A tryptophan, with its broad ring system and hydrogen-bonding nitrogen, sits on a strand of a thioesterase from Gammaproteobacteria. Together with its neighbours, a helix near the C-terminus and the first residue of the chain, it forms the site for a designed nanobody of 113 residues. Every structure and binding change described here is a computational prediction, with no measurement behind it.

The target: MYSQTIQPRFNETDALGHINNTVVAAWFEGCRDPLFRLFTPELNPAQWRLILAKFSVEFHAELFYGEPVEIRTWVSRVGTSSFDVSQQAWQLGKHCASGVAVMVHYDFNAKQSAALTETLKAQLLAL

The starting nanobody: QVQLQESGGGLVQAGGSLRLSCAASGNSFSTYNMGWYRQAPGKEREFVAAISSLGSTVYADSVKGRFTISRDNAKNTVYLQMNSLKPEDTAVYYCASIGYDYWGQGTQVTVSS

Computed backbone of the complex, before any changes:
């Protein structure tokens, strides 16, 4: 598990002063870079080797502008060619949102899924 | 924020079995990926096995088919069942948590021929 701190922006609030729900999904995506570097160390899109197959976000409490948000990220499952990225958003010690992204290791030249090596699986679980 | 304590090491004859335990204290054990490493004298610490928060497992090639990692989230405990032990398995075994930021003190396993 690693964590990253996000400072909410004023333009990310809705008319009620709450962080827009779609912003949380964008924060989760932006916090996956350490995972992406295991497959594409320079984050070069031309050498990308991952597909997002599915993601979900659950909202447990409202997030507010003016206070930092901690995004916690870890790999919760590894399969043959896919893995689950679990994420949580925390503000002021409160668990406000949860996310799961299903990532697929993919060979874009062969246009098919590619196995995760045992080394990659271990590296994913060690993040 | 997490404290880890290994137990279950000892002396065993080749072909024998041992079960290592790793007791974790602290919050949110169920979100941690857990692992076992080992270090023989004069060698670098090497990966043995890992288990994800949801129970996915990974093994080093040298232990596949002989060792089984498991977890009990209700007891905040990770296990390493070691079967068909060989003299080459002689090492100090360390339990570790997510990112390997938290380490136990280690438990000695000695396999005699």
């Amino acid at each position: 598990m690693y964590s990253q701190t996000i400072q909410p922006r004023f333009n990310e609030t809705d008319a009620l002063g709450h962080i827009n729900n779609t912003v949380v999904a964008a924060w989760f995506e932006g916090c996956r870079d350490p995972l992406f570097r295991l497959f594409t160390p320079e984050l070069n899109p031309a050498q990308w080797r991952l597909i997002l197959a599915k993601f979900s976000v659950e909202f447990h409490a409202e997030l507010f502008y003016g206070e930092p948000v901690e995004i916690r990220t870890w790999v919760s499952r590894v399969g043959t060619s896919s893995f689950d990225v679990s994420q949580q958003a925390w503000q002021l010690g409160k668990h406000c949102a949860s996310g799961v992204a299903v990532m697929v290791h993919y060979d874009f030249n062969a246009k098919q899924s590619a196995a995760l090596t045992e080394t990659l699986k271990a590296q994913l679980l060690a993040l | 924020q997490v404290q880890l304590q290994e137990s279950g090491g000892g002396l065993v004859q080749a072909g024998g079995s041992l079960r290592l335990s790793c007791a974790a204290s602290g919050n949110s054990f169920s979100t941690y990926n857990m692992g076992w490493y080992r270090q023989a004298p004069g060698k670098e610490r090497e990966f043995v096995a890992a288990i994800s928060s949801l129970g996915s497992t990974v093994y080093a090639d040298s232990v596949k088919g002989r060792f089984t990692i498991s977890r009990d989230n209700a007891k905040n405990t990770v296990y390493l069942q070691m079967n068909s032990l060989k003299p080459e398995d002689t090492a100090v075994y360390y339990c570790a948590s997510i990112g390997y930021d938290y380490w136990g003190q280690g438990t000695q396993v000695t396999v005699s021929s």

Residues are numbered sequentially along each chain, without an antibody numbering scheme. At the start, the nanobody's CDR2 loop runs along the target strand from Trp74 to Val78. CDR1 meets the target's Trp74, Val75 and Leu125, CDR3 reaches its Met1 and Ala126, and the framework touches the helix at Glu118 and Ala122. Each candidate is made from the template, meaning the best design so far.

After changing Thr31 to Ile and Tyr100 to Pro, does the nanobody bind more or less avidly? More avidly, the prediction says. In CDR1, Ile31 keeps the threonine's backbone hydrogen bond and contact with target Trp74, and also reaches target Met1, a fitting partner for a nonpolar side chain. Binder Tyr32 now meets Met1 too. In CDR3, Pro100 gives up the tyrosine's contact with target Ala126, while binder Asn33 sits less snugly against target Leu125. The added contact may outweigh these losses, though neither substitution is tested alone. Both enter the template.

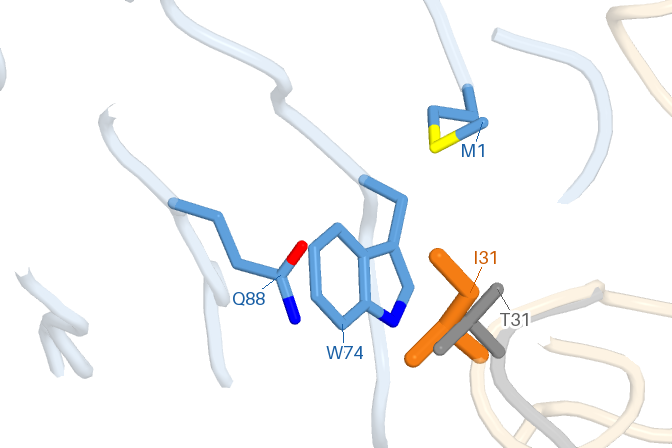
Thr31 to Ile beside target Met1, Trp74 and Gln88, with the old side chain gray, the new one orange and the target's residues blue. In every panel, a dashed line is a polar contact in that particular model; only those that persist from model to model count as bonds in the text.

Is there any binding penalty from Tyr32 to Arg? None; it is a predicted bonus. The tyrosine in CDR1 rests against target Met1, whereas the arginine only grazes it. No new interaction appears, so the contacts do not explain the gain. Arg32 is carried forward.

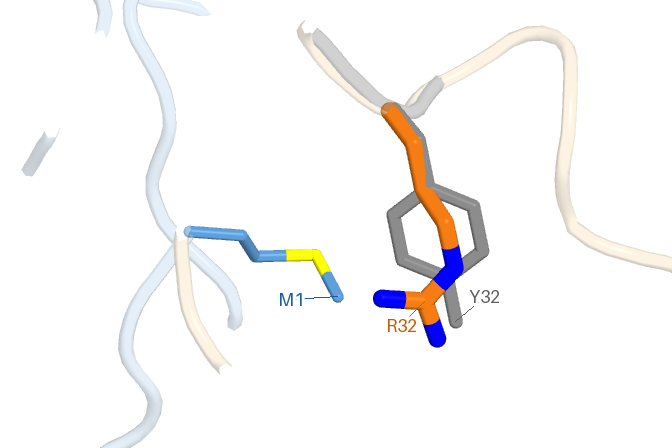
Tyr32 to Arg beside target Met1.

Which word fits Gly55 to Asn with Gly99 to Glu: beneficial, detrimental or neutral? Detrimental, and heavily so in the model, which cannot reliably place this candidate on the target. Gly55 in CDR2 has no lasting target contact, but Gly99 in CDR3 now shares a backbone hydrogen bond with target Met1. A glutamate may crowd that close approach, or either loop may need glycine's flexibility. The template keeps its glycines.

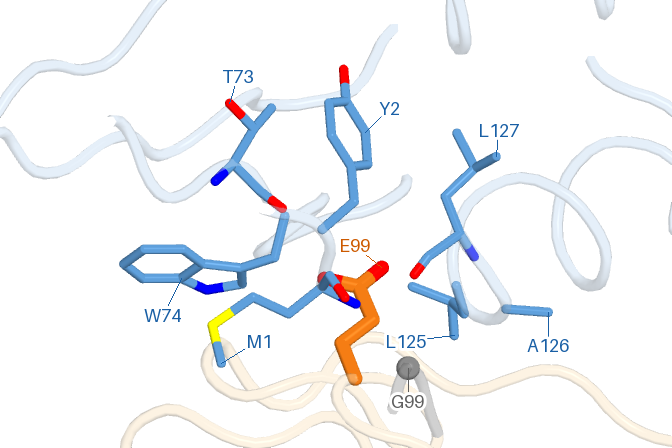
Gly99 to Glu, laid onto the template's pose, among target Met1, Trp74, Leu125 and Ala126.

Does Ser56 to Trp make the nanobody stickier? No, it is predicted to be far less sticky. Ser56 in CDR2 lies against target Arg77 and Val78 and hydrogen-bonds to the backbone of Val78. Tryptophan touches the same residues but loses the bond, which suggests that extra surface cannot replace a well-placed hydroxyl here. The serine stays.

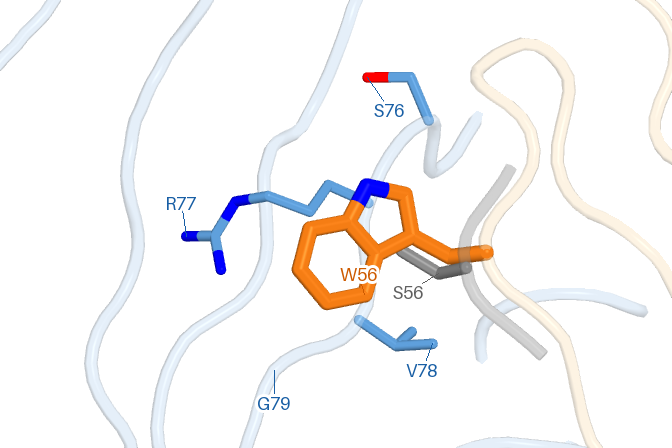
Ser56 to Trp beside target Ser76, Arg77, Val78 and Gly79.

Does Asn33 to Lys with Ser56 to Leu do anything to binding? Yes, it sharply weakens predicted binding and leaves no trustworthy structure of the complex. Asn33 in CDR1 hydrogen-bonds to the backbone of target Val75 and Leu125, bridging strand and helix. Lysine is probably a poor substitute for that short amide, and leucine has no hydroxyl to offer target Val78. Either could be responsible, and neither is kept.

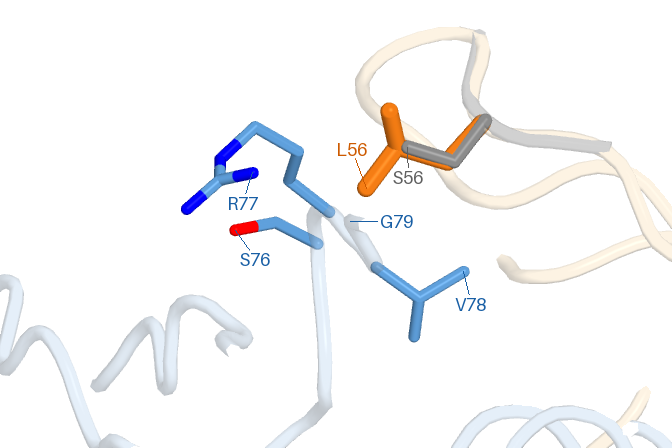
Ser56 to Leu, laid onto the template's pose, near target Ser76, Arg77 and Val78.

Good or bad for binding: Ser52 to Lys with Ser53 to Glu? Very bad, by the calculation. In the template's CDR2, Ser52 hydrogen-bonds to the backbone of target Ser76 and nestles against target Leu125, while Ser53 hydrogen-bonds to target Trp74. The candidate has no dependable placement, perhaps because long, charged side chains cannot fit where the serines sit. It is set aside.

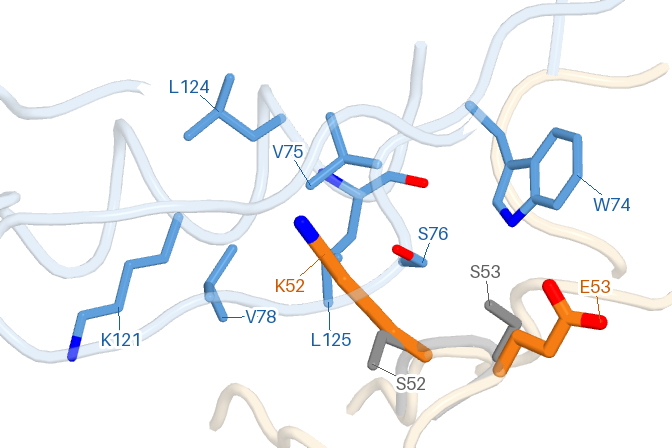
Ser52 to Lys and Ser53 to Glu, laid onto the template's pose, near target Trp74, Ser76 and Leu125.

After Val58 to Met, is binding more or less avid? Less avid, the model suggests. Val58, at the end of CDR2, touches Lys121 and Ala122 on the target helix, and methionine extends that reach to Glu118 and Leu125. However, binder Ser52 loses its snug fit against target Ser76 and Leu125, and binder Lys64 loses its salt bridge to target Glu118. The longer side chain seems to gain contact at its neighbours' expense, so valine remains.

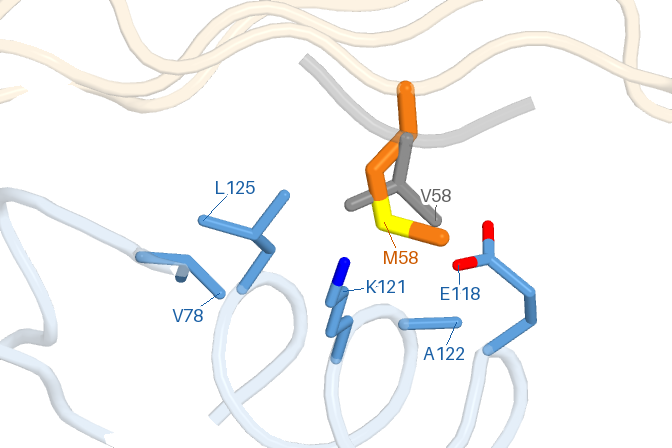
Val58 to Met against target Glu118, Lys121, Ala122 and Leu125.

Any penalty from Ala50 to Leu with Leu54 to Phe? Yes, a large predicted one. Both positions are in CDR2. Ala50 only brushes target Leu125, whereas Leu50 presses against it and Ala122. Phe54 keeps the backbone hydrogen bond and contact with target Ser76 and adds target Arg77. These gains do not explain the result, although the extra bulk may strain the fit. The template is unchanged.

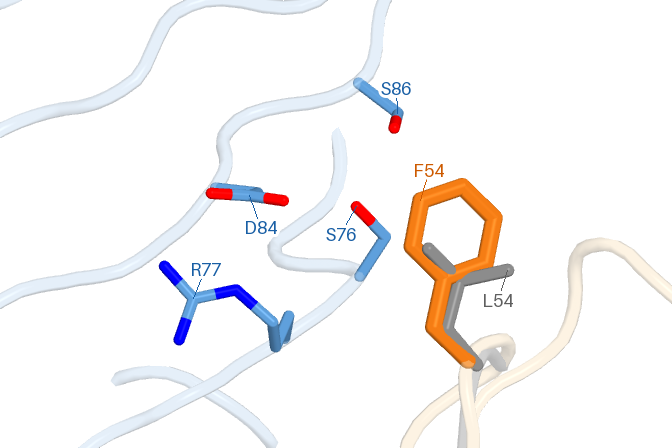
Leu54 to Phe near target Ser76, Arg77, Asp84 and Ser86.

Is Ile51 to His with Ser53 to Thr beneficial, detrimental or neutral? Strongly detrimental, as computed. In CDR2, His51 loses the isoleucine's faint contact with target Leu125, while Thr53 keeps the hydrogen bond to target Trp74 and leans against that residue. Meanwhile, binder Ile31 loses its backbone hydrogen bond to Trp74, and binder Ser52 sits less closely against target Ser76. Either substitution might nudge the loops out of position, and both are dropped.

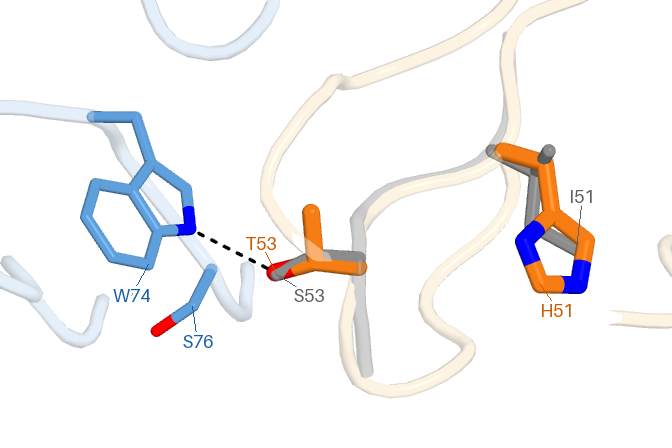
Ser53 to Thr and Ile51 to His, with target Trp74 and Ser76.

Does Ser53 to Tyr make the binder stickier to the target? No, it is expected to be much less sticky, and its position on the target becomes uncertain. This candidate isolates the serine that hydrogen-bonds to target Trp74. Tyrosine also carries a hydroxyl, but at the far end of a large ring, probably too bulky to do the same job. Ser53 stays.

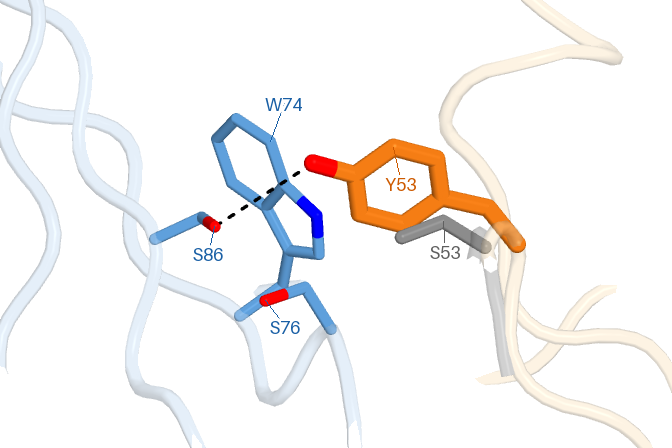
Ser53 to Tyr near target Trp74, Ser76 and Ser86.

Do Ile31 to Met and Ser56 to Arg affect binding at all? Yes, together they greatly weaken it in the model, and no reliable complex emerges. Methionine replaces the branched side chain lying against target Met1 and Trp74. Arginine removes the hydroxyl that bonds to target Val78 and would bring a positive charge near target Arg77. That fits the other losses at binder position 56, but methionine may share the blame. Neither is adopted.

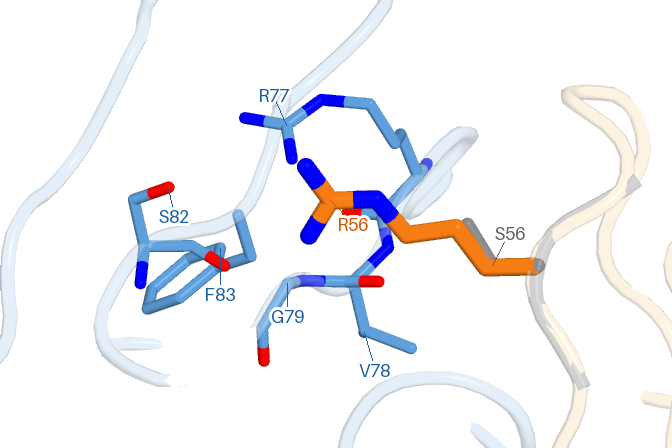
Ser56 to Arg, laid onto the template's pose, near target Arg77, Val78 and Gly79.

Is Ser28 to Asp with Ile98 to Leu good or bad for binding? Very good, according to the prediction. Ser28 in CDR1 has no stable partner, but aspartate forms a salt bridge with target Arg72, extending the interface along the strand. In CDR3, Ile98 rests on target Ala126 in the template, and leucine does the same. The charge pair is the more visible explanation, though its share cannot be separated from the leucine's. This candidate becomes the template.

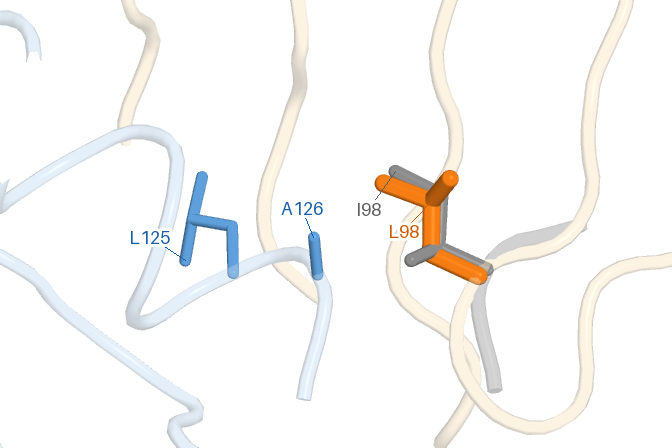
Ile98 to Leu beside target Leu125 and Ala126.

With Ile51 to Leu and Ser52 to Asn, does the nanobody bind more or less avidly? Far less avidly, the model indicates, with no convincing bound arrangement. Binder Ile51 only skims target Leu125, but Ser52 is tucked against it and bonds to the backbone of target Ser76. Asparagine can form hydrogen bonds too, yet may be too large for that space, and leucine could alter the loop's shape. Neither is retained.

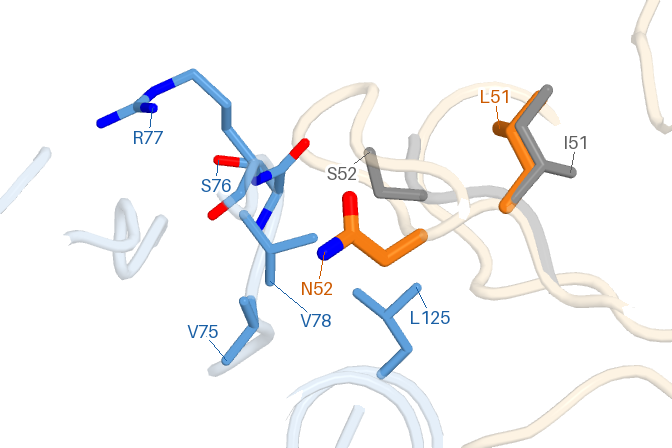
Ser52 to Asn and Ile51 to Leu, laid onto the template's pose, near target Val75, Ser76 and Leu125.

Is there a binding penalty from Asn33 to Lys with Val58 to Ile? Yes, a steep predicted penalty, and the model cannot settle on where the nanobody sits. Lysine again replaces the amide that bonds to the backbone of target Val75 and Leu125, while isoleucine adds bulk where valine meets target Glu118, Lys121 and Ala122. Lys33 is a natural suspect, having appeared in an earlier loss, but neither candidate isolates it. The template stands.

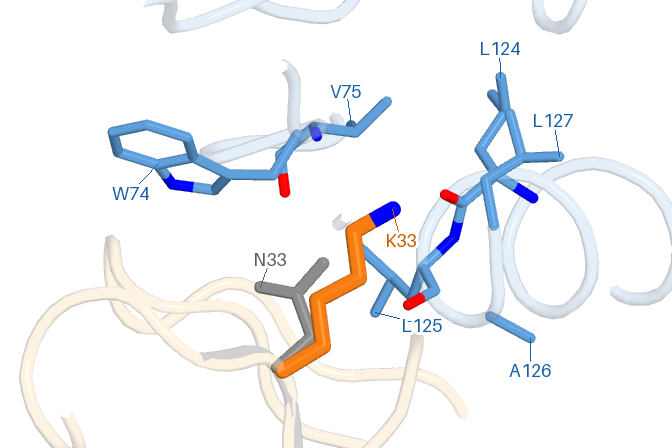
Asn33 to Lys, laid onto the template's pose, among target Trp74, Val75, Leu125 and Ala126.

Are Ile31 to Val and Asp101 to Leu beneficial, detrimental or neutral? Neutral, as modelled. Val31 still touches target Met1 and Trp74 but loses the backbone hydrogen bond to the tryptophan. In CDR3, Leu101 gives up the aspartate's glancing contact with target Ala126, while binder Leu98 gains one with target Leu125. These small shifts may cancel out, and the template stays as it is.

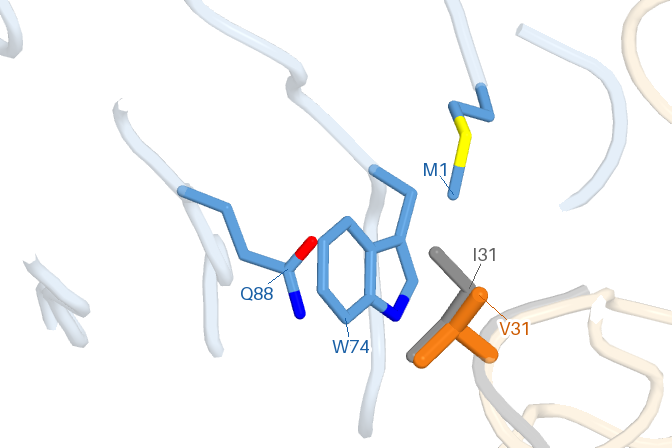
Ile31 to Val beside target Met1, Trp74 and Gln88.

Do Ile51 to Trp and Val58 to Trp make the nanobody stickier? No, it is computed to be far less sticky, and the bound structure is in doubt. Valine fits against the target helix at Glu118, Lys121 and Ala122, where even methionine seems too large. A tryptophan there probably crowds the helix, and a second at position 51, which has little contact with target Leu125, could distort CDR2. Both are discarded.

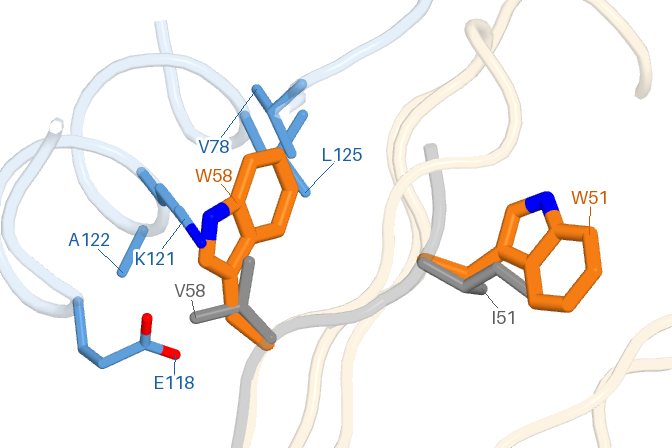
Val58 to Trp and Ile51 to Trp, laid onto the template's pose, near target Glu118, Lys121, Ala122 and Leu125.

Does Arg32 to Phe with Ser52 to Thr do anything to binding? Yes, it weakens predicted binding a great deal. Phe32 rests on target Met1, much as the earlier tyrosine does, and Thr52 preserves the serine's contacts with target Ser76 and Leu125. Binder Leu98 picks up target Leu125, but binder Phe47 and Val58 both lose target Ala122. The nanobody may have shifted against the helix, though which substitution is responsible is unclear. Arg32 and Ser52 remain.

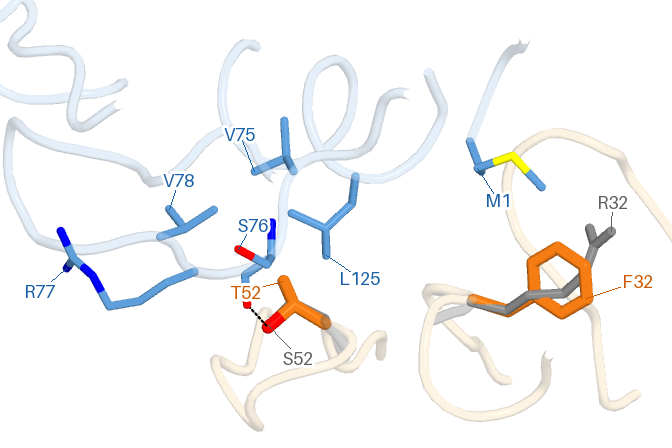
Ser52 to Thr and Arg32 to Phe, with target Met1, Ser76 and Leu125.

Good or bad for binding: Leu54 to Gly? Neither, the prediction says. Glycine loses the leucine's close contact with target Ser76 but keeps the hydrogen bond between their backbones. This suggests that position 54 contributes mainly through its main chain. With no gain, the template keeps leucine.

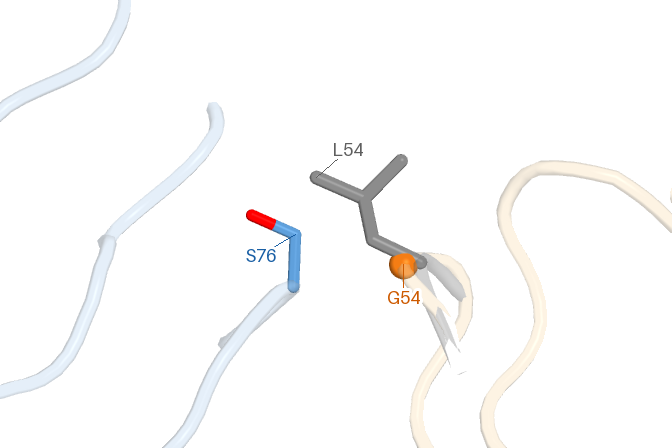
Leu54 to Gly beside target Ser76.

The best design overall carries Ser28 to Asp, Thr31 to Ile, Tyr32 to Arg, Ile98 to Leu and Tyr100 to Pro. It is predicted to bind far better than the starting nanobody, and its interface is modelled with confidence.

The final nanobody: QVQLQESGGGLVQAGGSLRLSCAASGNDFSIRNMGWYRQAPGKEREFVAAISSLGSTVYADSVKGRFTISRDNAKNTVYLQMNSLKPEDTAVYYCASLGPDYWGQGTQVTVSS

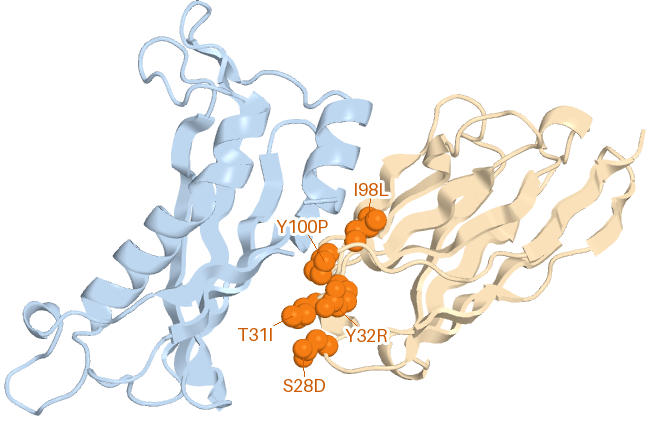
The final complex, with the target pale blue, the binder pale orange and the side chains that differ from the start as orange spheres.

For this target, the predictions favor small polar side chains at the centre of the interface. Binder Asn33, Ser52 and Ser56 hydrogen-bond to the target's backbone, and Ser53 to its Trp74. Every candidate that alters one of these fares far worse, although only positions 53 and 56 are tested alone. Binder positions 54 and 99 add main-chain bonds to target Ser76 and Met1, while a compact Val58, Phe47 and the positively charged Lys64 hold the helix.

The predicted gains lie around the edge. The better designs carry an acidic residue at binder position 28 facing target Arg72, a branched nonpolar one at 31 against target Met1 and Trp74, leucine at 98 on target Ala126 and proline at 100, all introduced in pairs. Arginine at 32 helps by itself, for reasons the contacts do not reveal. What the predictions disfavor is added bulk or charge in CDR2, even when a larger side chain touches more of the target.